# Fitting a two-helix minibinder to S23 ribosomal protein

The starting design is a 64-residue minibinder, two helices joined by a short loop, that lies along a mostly helical surface of the bacterial S23 ribosomal protein.

Target sequence: MNYFKELKVWQKAIDLVTDTYLKSMTFPKEEIYGLTSQIRRSAVSVPSNIAEGCGRKSNKDFSNFLGIALGSAFEFETQLIICKNIDYINAIDFQKLEEEVHYIQNMIIKLQSTL

Starting binder: NELEEEIEFIRALLKFKEKALRFFRENGSKFSERSVKGAERLIKVIKEELKEFEEELREEEAAQ

Structure prediction before any mutation:
């Protein structure tokens, strides 16, 4: 059952993964197993945990996985800020990705409040 | 090792994105053209990166 694919927050998180992967291709090669790998994994964790929560039978379990997804979105934002501070990402790209992840964080929080 | 872990991650991501893209195409009116084209571009990039990492792994194994 592909119910979770209909959720707007999941769709936005999928777009974040795409944008993050493509932007991080410009990072220095030295980071391939460092910041590049870390920020890509944090981005992927967001929609993965939303989807996992949708497969659970109880609202408590769903809320727990949304909490994990939210934690991953905060981790992603922390890594994004680090990348900005060391000039791996310019101000325009940083603002775009930060707006994307803030939107996702807010949607997760709002969804959690309904459970 | 790090290279093997990265290959496993990329393979899983590729499978995930290919399934997502198939779903998007079959349900196209529900998803933006940007999301579909983004997924198509990412899959192409990932396949190229995976090929490079797999070759690097074979070279490391041969050197051991």
């Amino acid at each position: 059952m592909n119910y979770f694919k209909e959720l707007k927050v999941w769709q936005k998180a999928i777009d974040l993964v795409t944008d993050t992967y493509l932007k991080s291709m410009t990072f220095p090669k030295e980071e391939i197993y460092g910041l590049t790998s870390q920020i890509r994994r944090s981005a992927v964790s967001v929609p993965s945990n939303i989807a996992e929560g949708c497969g659970r039978k109880s609202n408590k379990d769903f809320s727990n996985f949304l909490g994990i997804a939210l934690g991953s979105a905060f981790e992603f934002e922390t890594q994004l800020i680090i990348c900005k501070n060391i000039d791996y990402i310019n101000a325009i790209d940083f603002q775009k990705l930060e707006e994307e992840v803030h939107y996702i964080q807010n949607m997760i929080i709002k969804l959690q409040s309904t459970l | 090792n790090e290279l093997e872990e990265e290959i496993e991650f990329i393979r899983a991501l590729l499978k995930f994105k290919e399934k997502a893209l198939r779903f998007f195409r079959e349900n196209g009116s529900k998803f933006s053209e940007r999301s579909v084209k983004g997924a198509e571009r990412l899959i192409k990039v990932i396949k190229e990166e995976l090929k490079e990492f797999e070759e690097e792994l074979r070279e490391e194994e041969a050197a051991q």

On binder helix 1, F9 rests against target R40, R41 and V44, L13 meets target Y21, and F16 and F24 cover target W10 and I14. Helix 2 gathers L42, I46 and E49 around target Y21, while binder R34 pairs with target D15 and D19.

All structures and binding outcomes here are computer predictions, not measurements. Each variant is built on the running best and compared with it, and substitutions always refer to the binder.

## The salt bridges and their neighbors

Problem: What happens when each helix gains a leucine, in E6L+V45L?

Solution: The modelled interface deteriorates sharply. Binder E6 originally touches target Y33, hydrogen-bonds to target S37 and forms a salt bridge with target R41, while V45 sits against target M25. Leucine cannot replace those polar bonds, but the variant has no reliable binding geometry, so either substitution could be responsible.

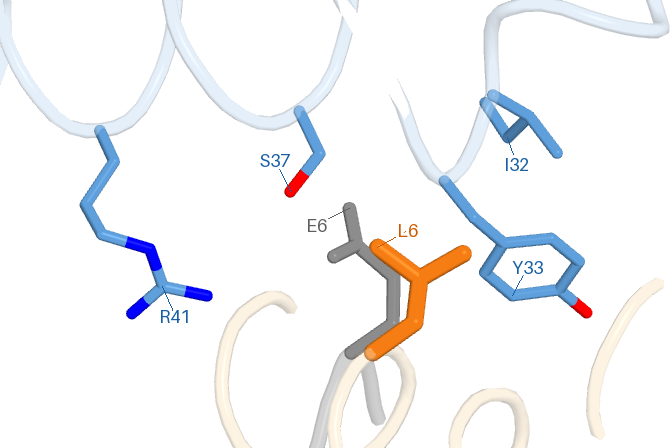
E6L near target Y33, S37 and R41, with the old side chain gray, the new one orange and target residues blue. Here and below, any dashes link polar atoms that lie close in one sampled model; the text counts only contacts that most of the models share.

Problem: How does F31R+R34H fare, where the loop leads into helix 2?

Solution: It is computed to be strongly unfavorable, with no dependable placement on the target. In the starting binder, F31 leans on target Q11 and R34 forms salt bridges with target D15 and D19. Histidine is shorter than arginine and mostly neutral, so it plausibly serves that acidic patch poorly. Losing the loop's aromatic ring may also matter.

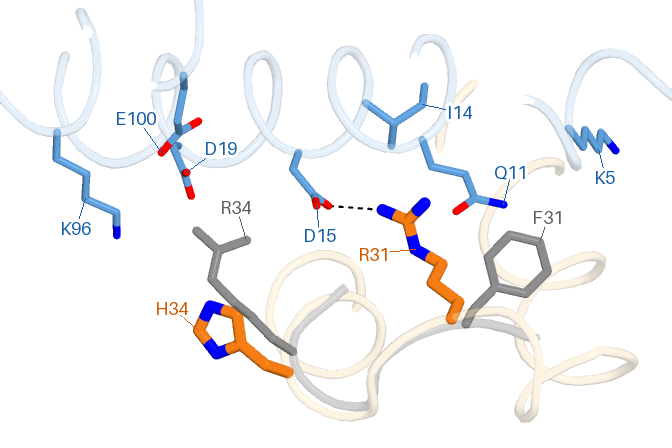
F31R+R34H with target residues including Q11, D15 and D19.

Problem: What if a ring and a charge trade places on helix 1, through E5Y+F9E?

Solution: The variant underperforms badly in silico, and its docking is uncertain. Binder E5 starts with a backbone hydrogen bond to target R41, and F9 spans target R40, R41 and V44. Glutamate looks like a natural partner for arginines, but their long stems and the nearby valine may be better served by a flat hydrophobic ring.

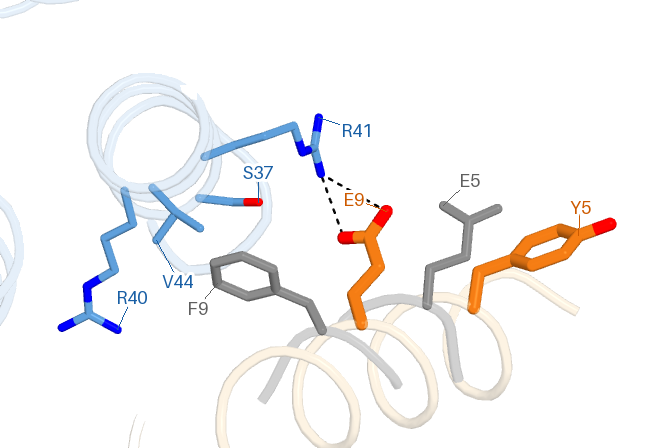
E5Y+F9E beside target S37, R40, R41 and V44.

Problem: What do larger side chains on helix 2 do, in G38S+E49Y?

Solution: The modelled interaction gets much weaker. Binder G38 only grazes target T18, whereas E49 hydrogen-bonds to target Y21 and pairs with target R40. Tyrosine removes the carboxylate, and serine may crowd the space that glycine leaves, though the predicted complex is too uncertain to confirm either idea.

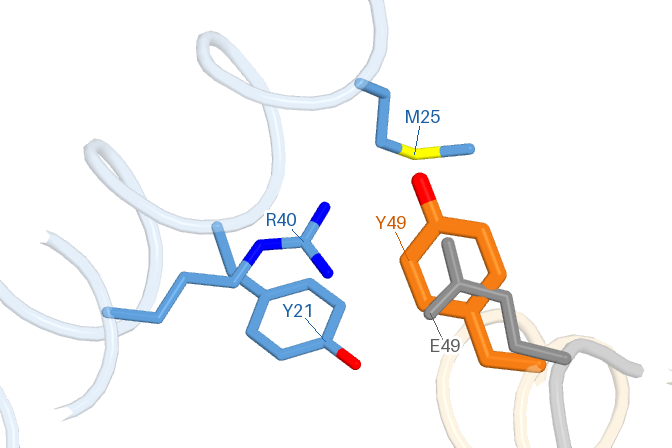
E49Y overlaid on the earlier design's pose, near target Y21, M25 and R40.

## Packing along the two helices

Problem: How does helix 1 respond to the hydrophobic exchanges L3V+F24M?

Solution: The modelled interface improves, and this variant becomes the running best. Binder position 3 brushes target Y33 before and after. F24 lies against target W10 and I14, while M24 only skims target I14. Elsewhere, binder F53 gains packing and E56 a hydrogen bond with target Y33. The substituted residues' own contacts do not explain the gain, which may reflect a shift in how the binder sits.

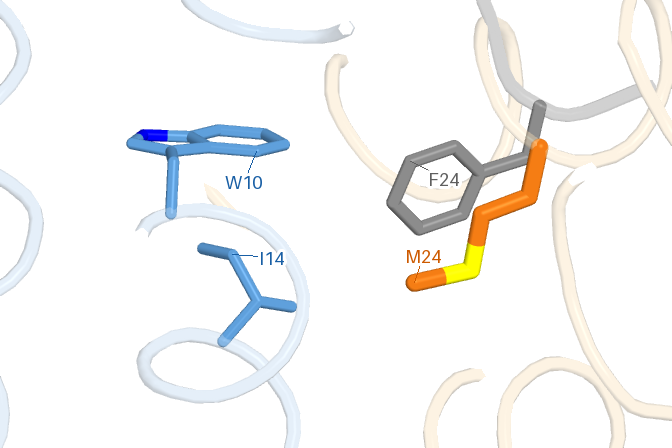
F24M next to target W10 and I14.

Problem: What comes of the conservative pair S35T+E49D on helix 2?

Solution: It outperforms the running best in silico, and both substitutions are kept. Binder T35 retains serine's hydrogen bond to target D15 and adds packing there, plausibly through its extra methyl group. The shorter D49 gives up target M25 and the salt bridge to target R40, yet still hydrogen-bonds to target Y21, which binder I10 now also touches. That salt bridge appears dispensable.

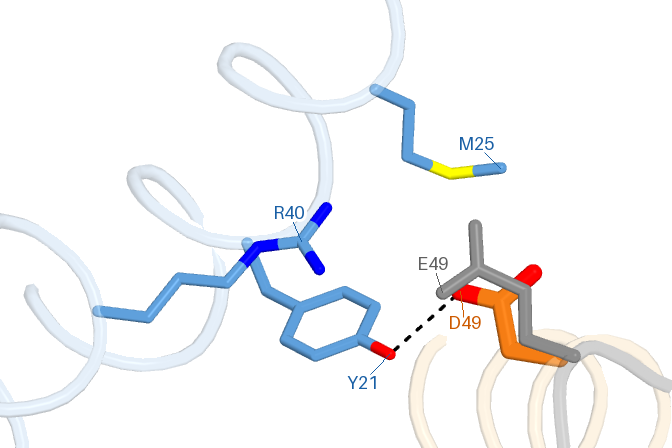
E49D among target Y21, M25 and R40.

Problem: Farther along helix 2, what is the effect of I46L+E60Q?

Solution: The modelled interaction gets stronger, giving a new running best. Binder L46 rests on target Y21 as isoleucine does, and position 60 has no lasting target contact in either form. Binder E6 actually loses target Y33 and S37, and I10 loses its packing with target Y21, so the contacts leave this gain unexplained.

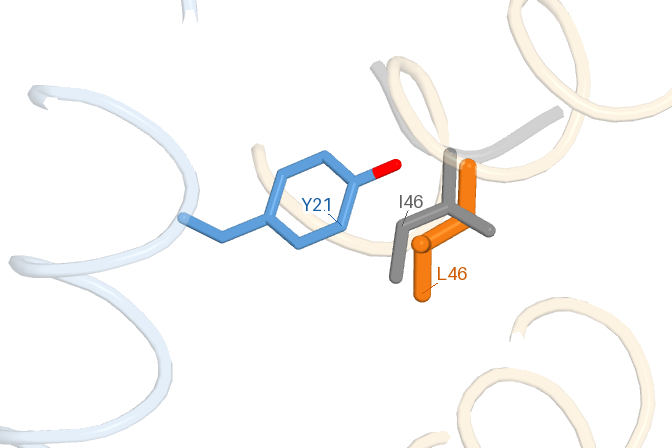
I46L alongside target Y21.

Problem: What if a helix 1 side chain grows while one on helix 2 shrinks, in A20M+L42V?

Solution: The pair is computed to be highly unfavorable, and no clear bound arrangement emerges. Binder A20 just reaches target W10, while L42 fits against target T18 and Y21. Methionine may be too large for its site, or valine, shorter and less suited to helices, may leave a gap.

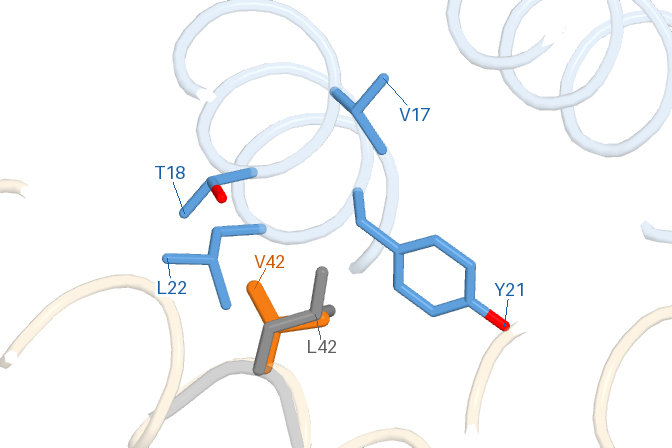
L42V with target V17, T18, Y21 and L22.

## Helix 1 and the surface around target Y21

Problem: How does E2P+E6Y play out at the start of helix 1?

Solution: The modelled interface deteriorates. Binder P2 keeps glutamate's contact with target Y33. Y6 exchanges the salt bridge to target R41 for packing on target I32, Y33 and S37 and a hydrogen bond to target R40. Binder V3 and E56 also pick up target Y33. The setback is not evident from these contacts: a busier interface need not be a better one.

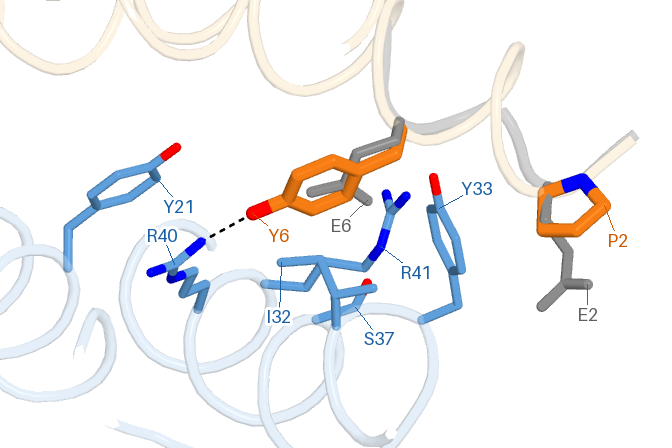
E2P+E6Y near target I32, Y33, S37, R40 and R41.

Problem: What about the same proline with a mid-helix substitution, E2P+K17M?

Solution: The modelled interaction is essentially unchanged, so the running best stays. Binder P2 again touches target Y33. K17 hydrogen-bonds to target T18 and the backbone of target I14, whereas M17 packs against that isoleucine. Binder E6 regains target Y33 and S37, and A20 settles on target W10, so gains may offset losses.

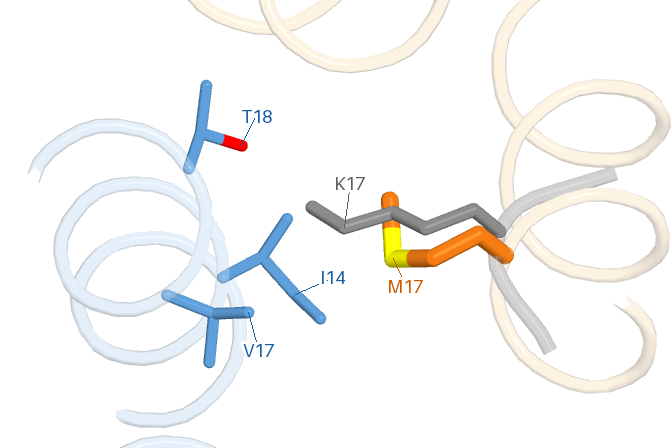
K17M beside target I14, V17 and T18.

Problem: What follows from adding an aromatic ring to each helix, with L13F+D49Y?

Solution: The modelled interaction becomes far weaker, leaving the binder's position in doubt. In the running best, L13 nestles against target Y21 and V44, and D49 hydrogen-bonds to target Y21. Both variants with tyrosine at binder position 49 fare poorly, suggesting a preference for a carboxylate, although neither tests it alone.

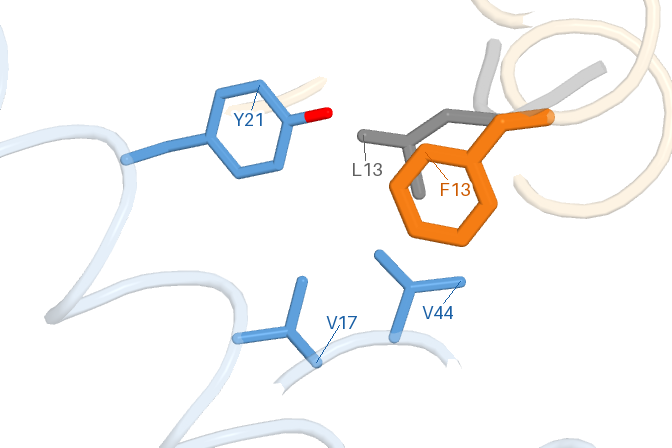
L13F amid target V17, Y21 and V44.

Problem: How do substitutions at opposite ends of helix 1, E2P+K30Y, turn out?

Solution: This variant underperforms in silico. Binder P2 stays on target Y33, but Y30 trades lysine's salt bridge with target E6 for packing on target L7. Binder F31 gains target W10, and F23 loses target N2. Since the proline also appears in a neutral variant, the lost charge pair is a reasonable suspect.

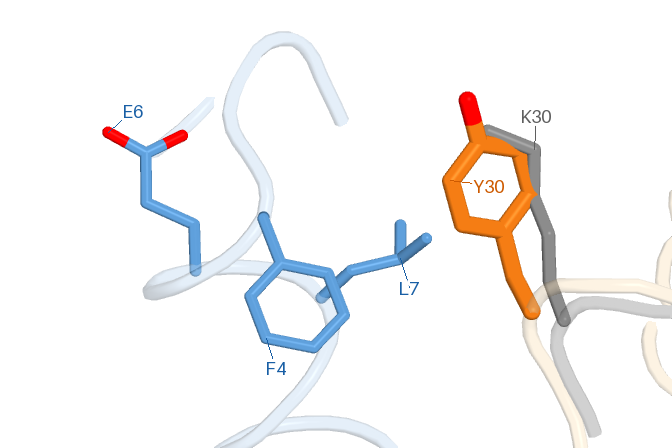
K30Y near target F4, E6 and L7.

Problem: What does a new polar residue on each helix do, in F9Q+L46D?

Solution: The modelled interface deteriorates severely, with no trustworthy docking. The binder gives up the F9 ring over target R40, R41 and V44, and the L46 side chain against target Y21. Polar groups are costly to pull out of water, which probably makes them poor replacements at these packing sites.

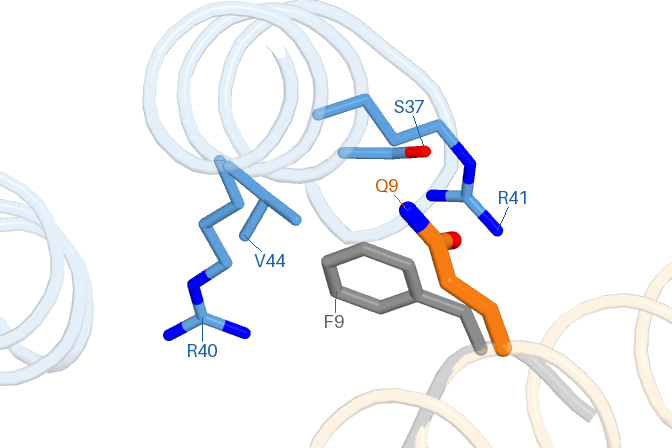
F9Q superimposed on the earlier design's pose, with target S37, R40, R41 and V44.

Problem: What happens when two familiar helix 1 substitutions meet, as E6Y+K17M?

Solution: The combination is computed to be favorable and is carried forward. Binder Y6 again swaps the salt bridge for packing on target I32, Y33 and S37 and a hydrogen bond to target R40. M17 replaces lysine's hydrogen bonds with hydrophobic contact to target I14.

Binder V3 gains target Y33, and F16 moves from target W10 to target P47 and S48, while E5 lets go of target R41 and F23 of target N2. Neither substitution brings a gain alongside E2P, so the proline may mask a benefit, or the two may work together.

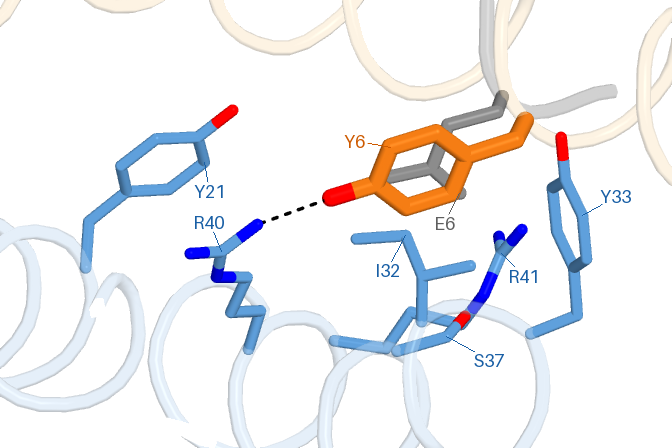
E6Y with target residues including I32, Y33, S37 and R40.

## Around target W10 and Y21

Problem: What if bulk shifts by one turn of helix 1, through A20W+F23L?

Solution: The modelled interaction gets weaker. Binder W20 touches target W10, as alanine already does, while L23 fails to keep phenylalanine's hold on target L7 and W10. Binder T35 also loses target Q11, although K30 gains a backbone hydrogen bond there and R34 adds packing on target D15. The missing ring may cost more than tryptophan returns.

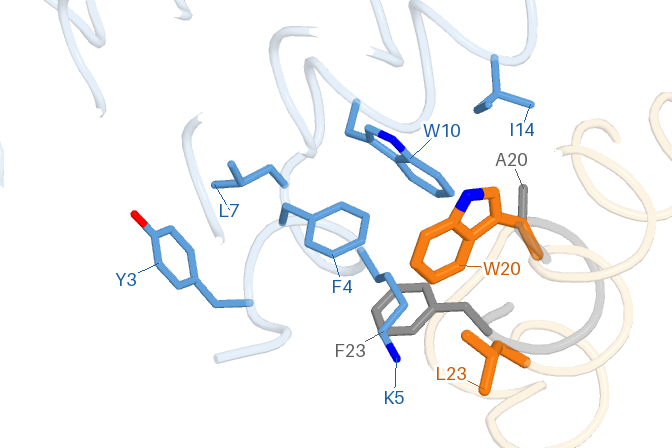
A20W+F23L near target L7, W10 and I14.

Problem: How does the interface respond to L13W+A39H, one on each helix?

Solution: It underperforms in silico by a wide margin. Binder W13 keeps target Y21 and V44 and adds target V17. H39 reaches target W10 and I14, where alanine only grazes target T18. However, binder F16 loses target P47, and F23 loses target L7 and W10, suggesting that the added bulk displaces existing packing.

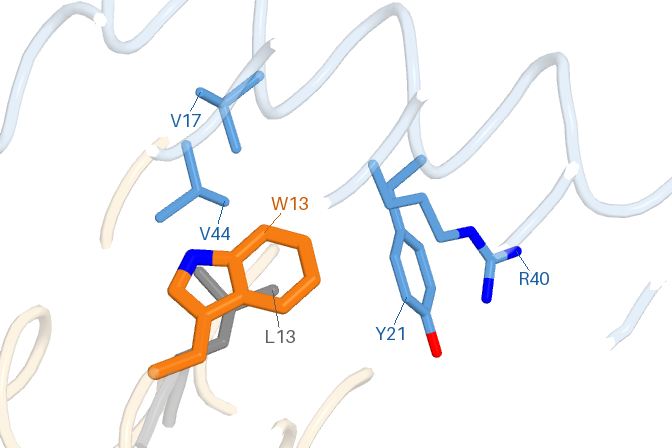
L13W among target V17, Y21, R40 and V44.

Problem: What results from I10L+E48K, an isomer swap on helix 1 and a charge reversal on helix 2?

Solution: The modelled interface holds about level, and the pair is not kept. Binder L10 packs against target Y21, which isoleucine merely brushes, and position 48 has no consistent target partner with either charge. Binder S32 gains a hydrogen bond to target Q11 and L42 reaches target V17, while target V44 passes from binder F9 to F16, all without a clear net benefit.

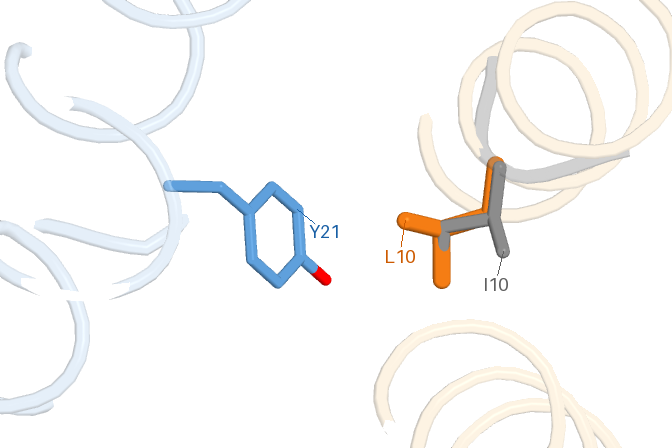
I10L next to target Y21.

## What this target wants from a binder

The best design overall carries L3V+E6Y+K17M+F24M+S35T+I46L+E49D+E60Q. It far outperforms the start in silico, and its interface is predicted with confidence.

Final binder: NEVEEYIEFIRALLKFMEKALRFMRENGSKFSERTVKGAERLIKVLKEDLKEFEEELREQEAAQ

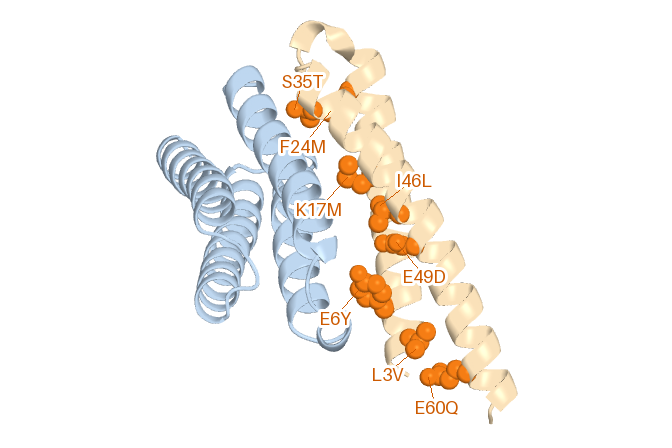
The final complex, with the target pale blue, the binder pale orange and side chains that differ from the start as orange spheres.

Because substitutions come in pairs, preferences at single positions remain inferences. On binder helix 1, the predictions favor a long hydrophobic stripe: Y6 at target I32 and Y33, F9 across target R40, R41 and V44, L13 at target Y21, F16 and M17 at target I14, and F23 at target L7 and W10. F31 extends that stripe into the loop.

On binder helix 2, they favor aliphatic L42, V45 and L46 around target Y21, with D49 supplying a hydrogen bond. The polar patch suits a positive R34 opposite target D15 and D19, and a small hydroxyl-bearing T35 at target Q11 and D15.

The predictions argue against polar replacements at binder positions 9 and 46, extra bulk at 13, 20, 39 and 49, removing the rings at 23 and 31, and losing the positive charges at 30 and 34. Overall, they favor side chains that fit their sites without displacing the packing around them.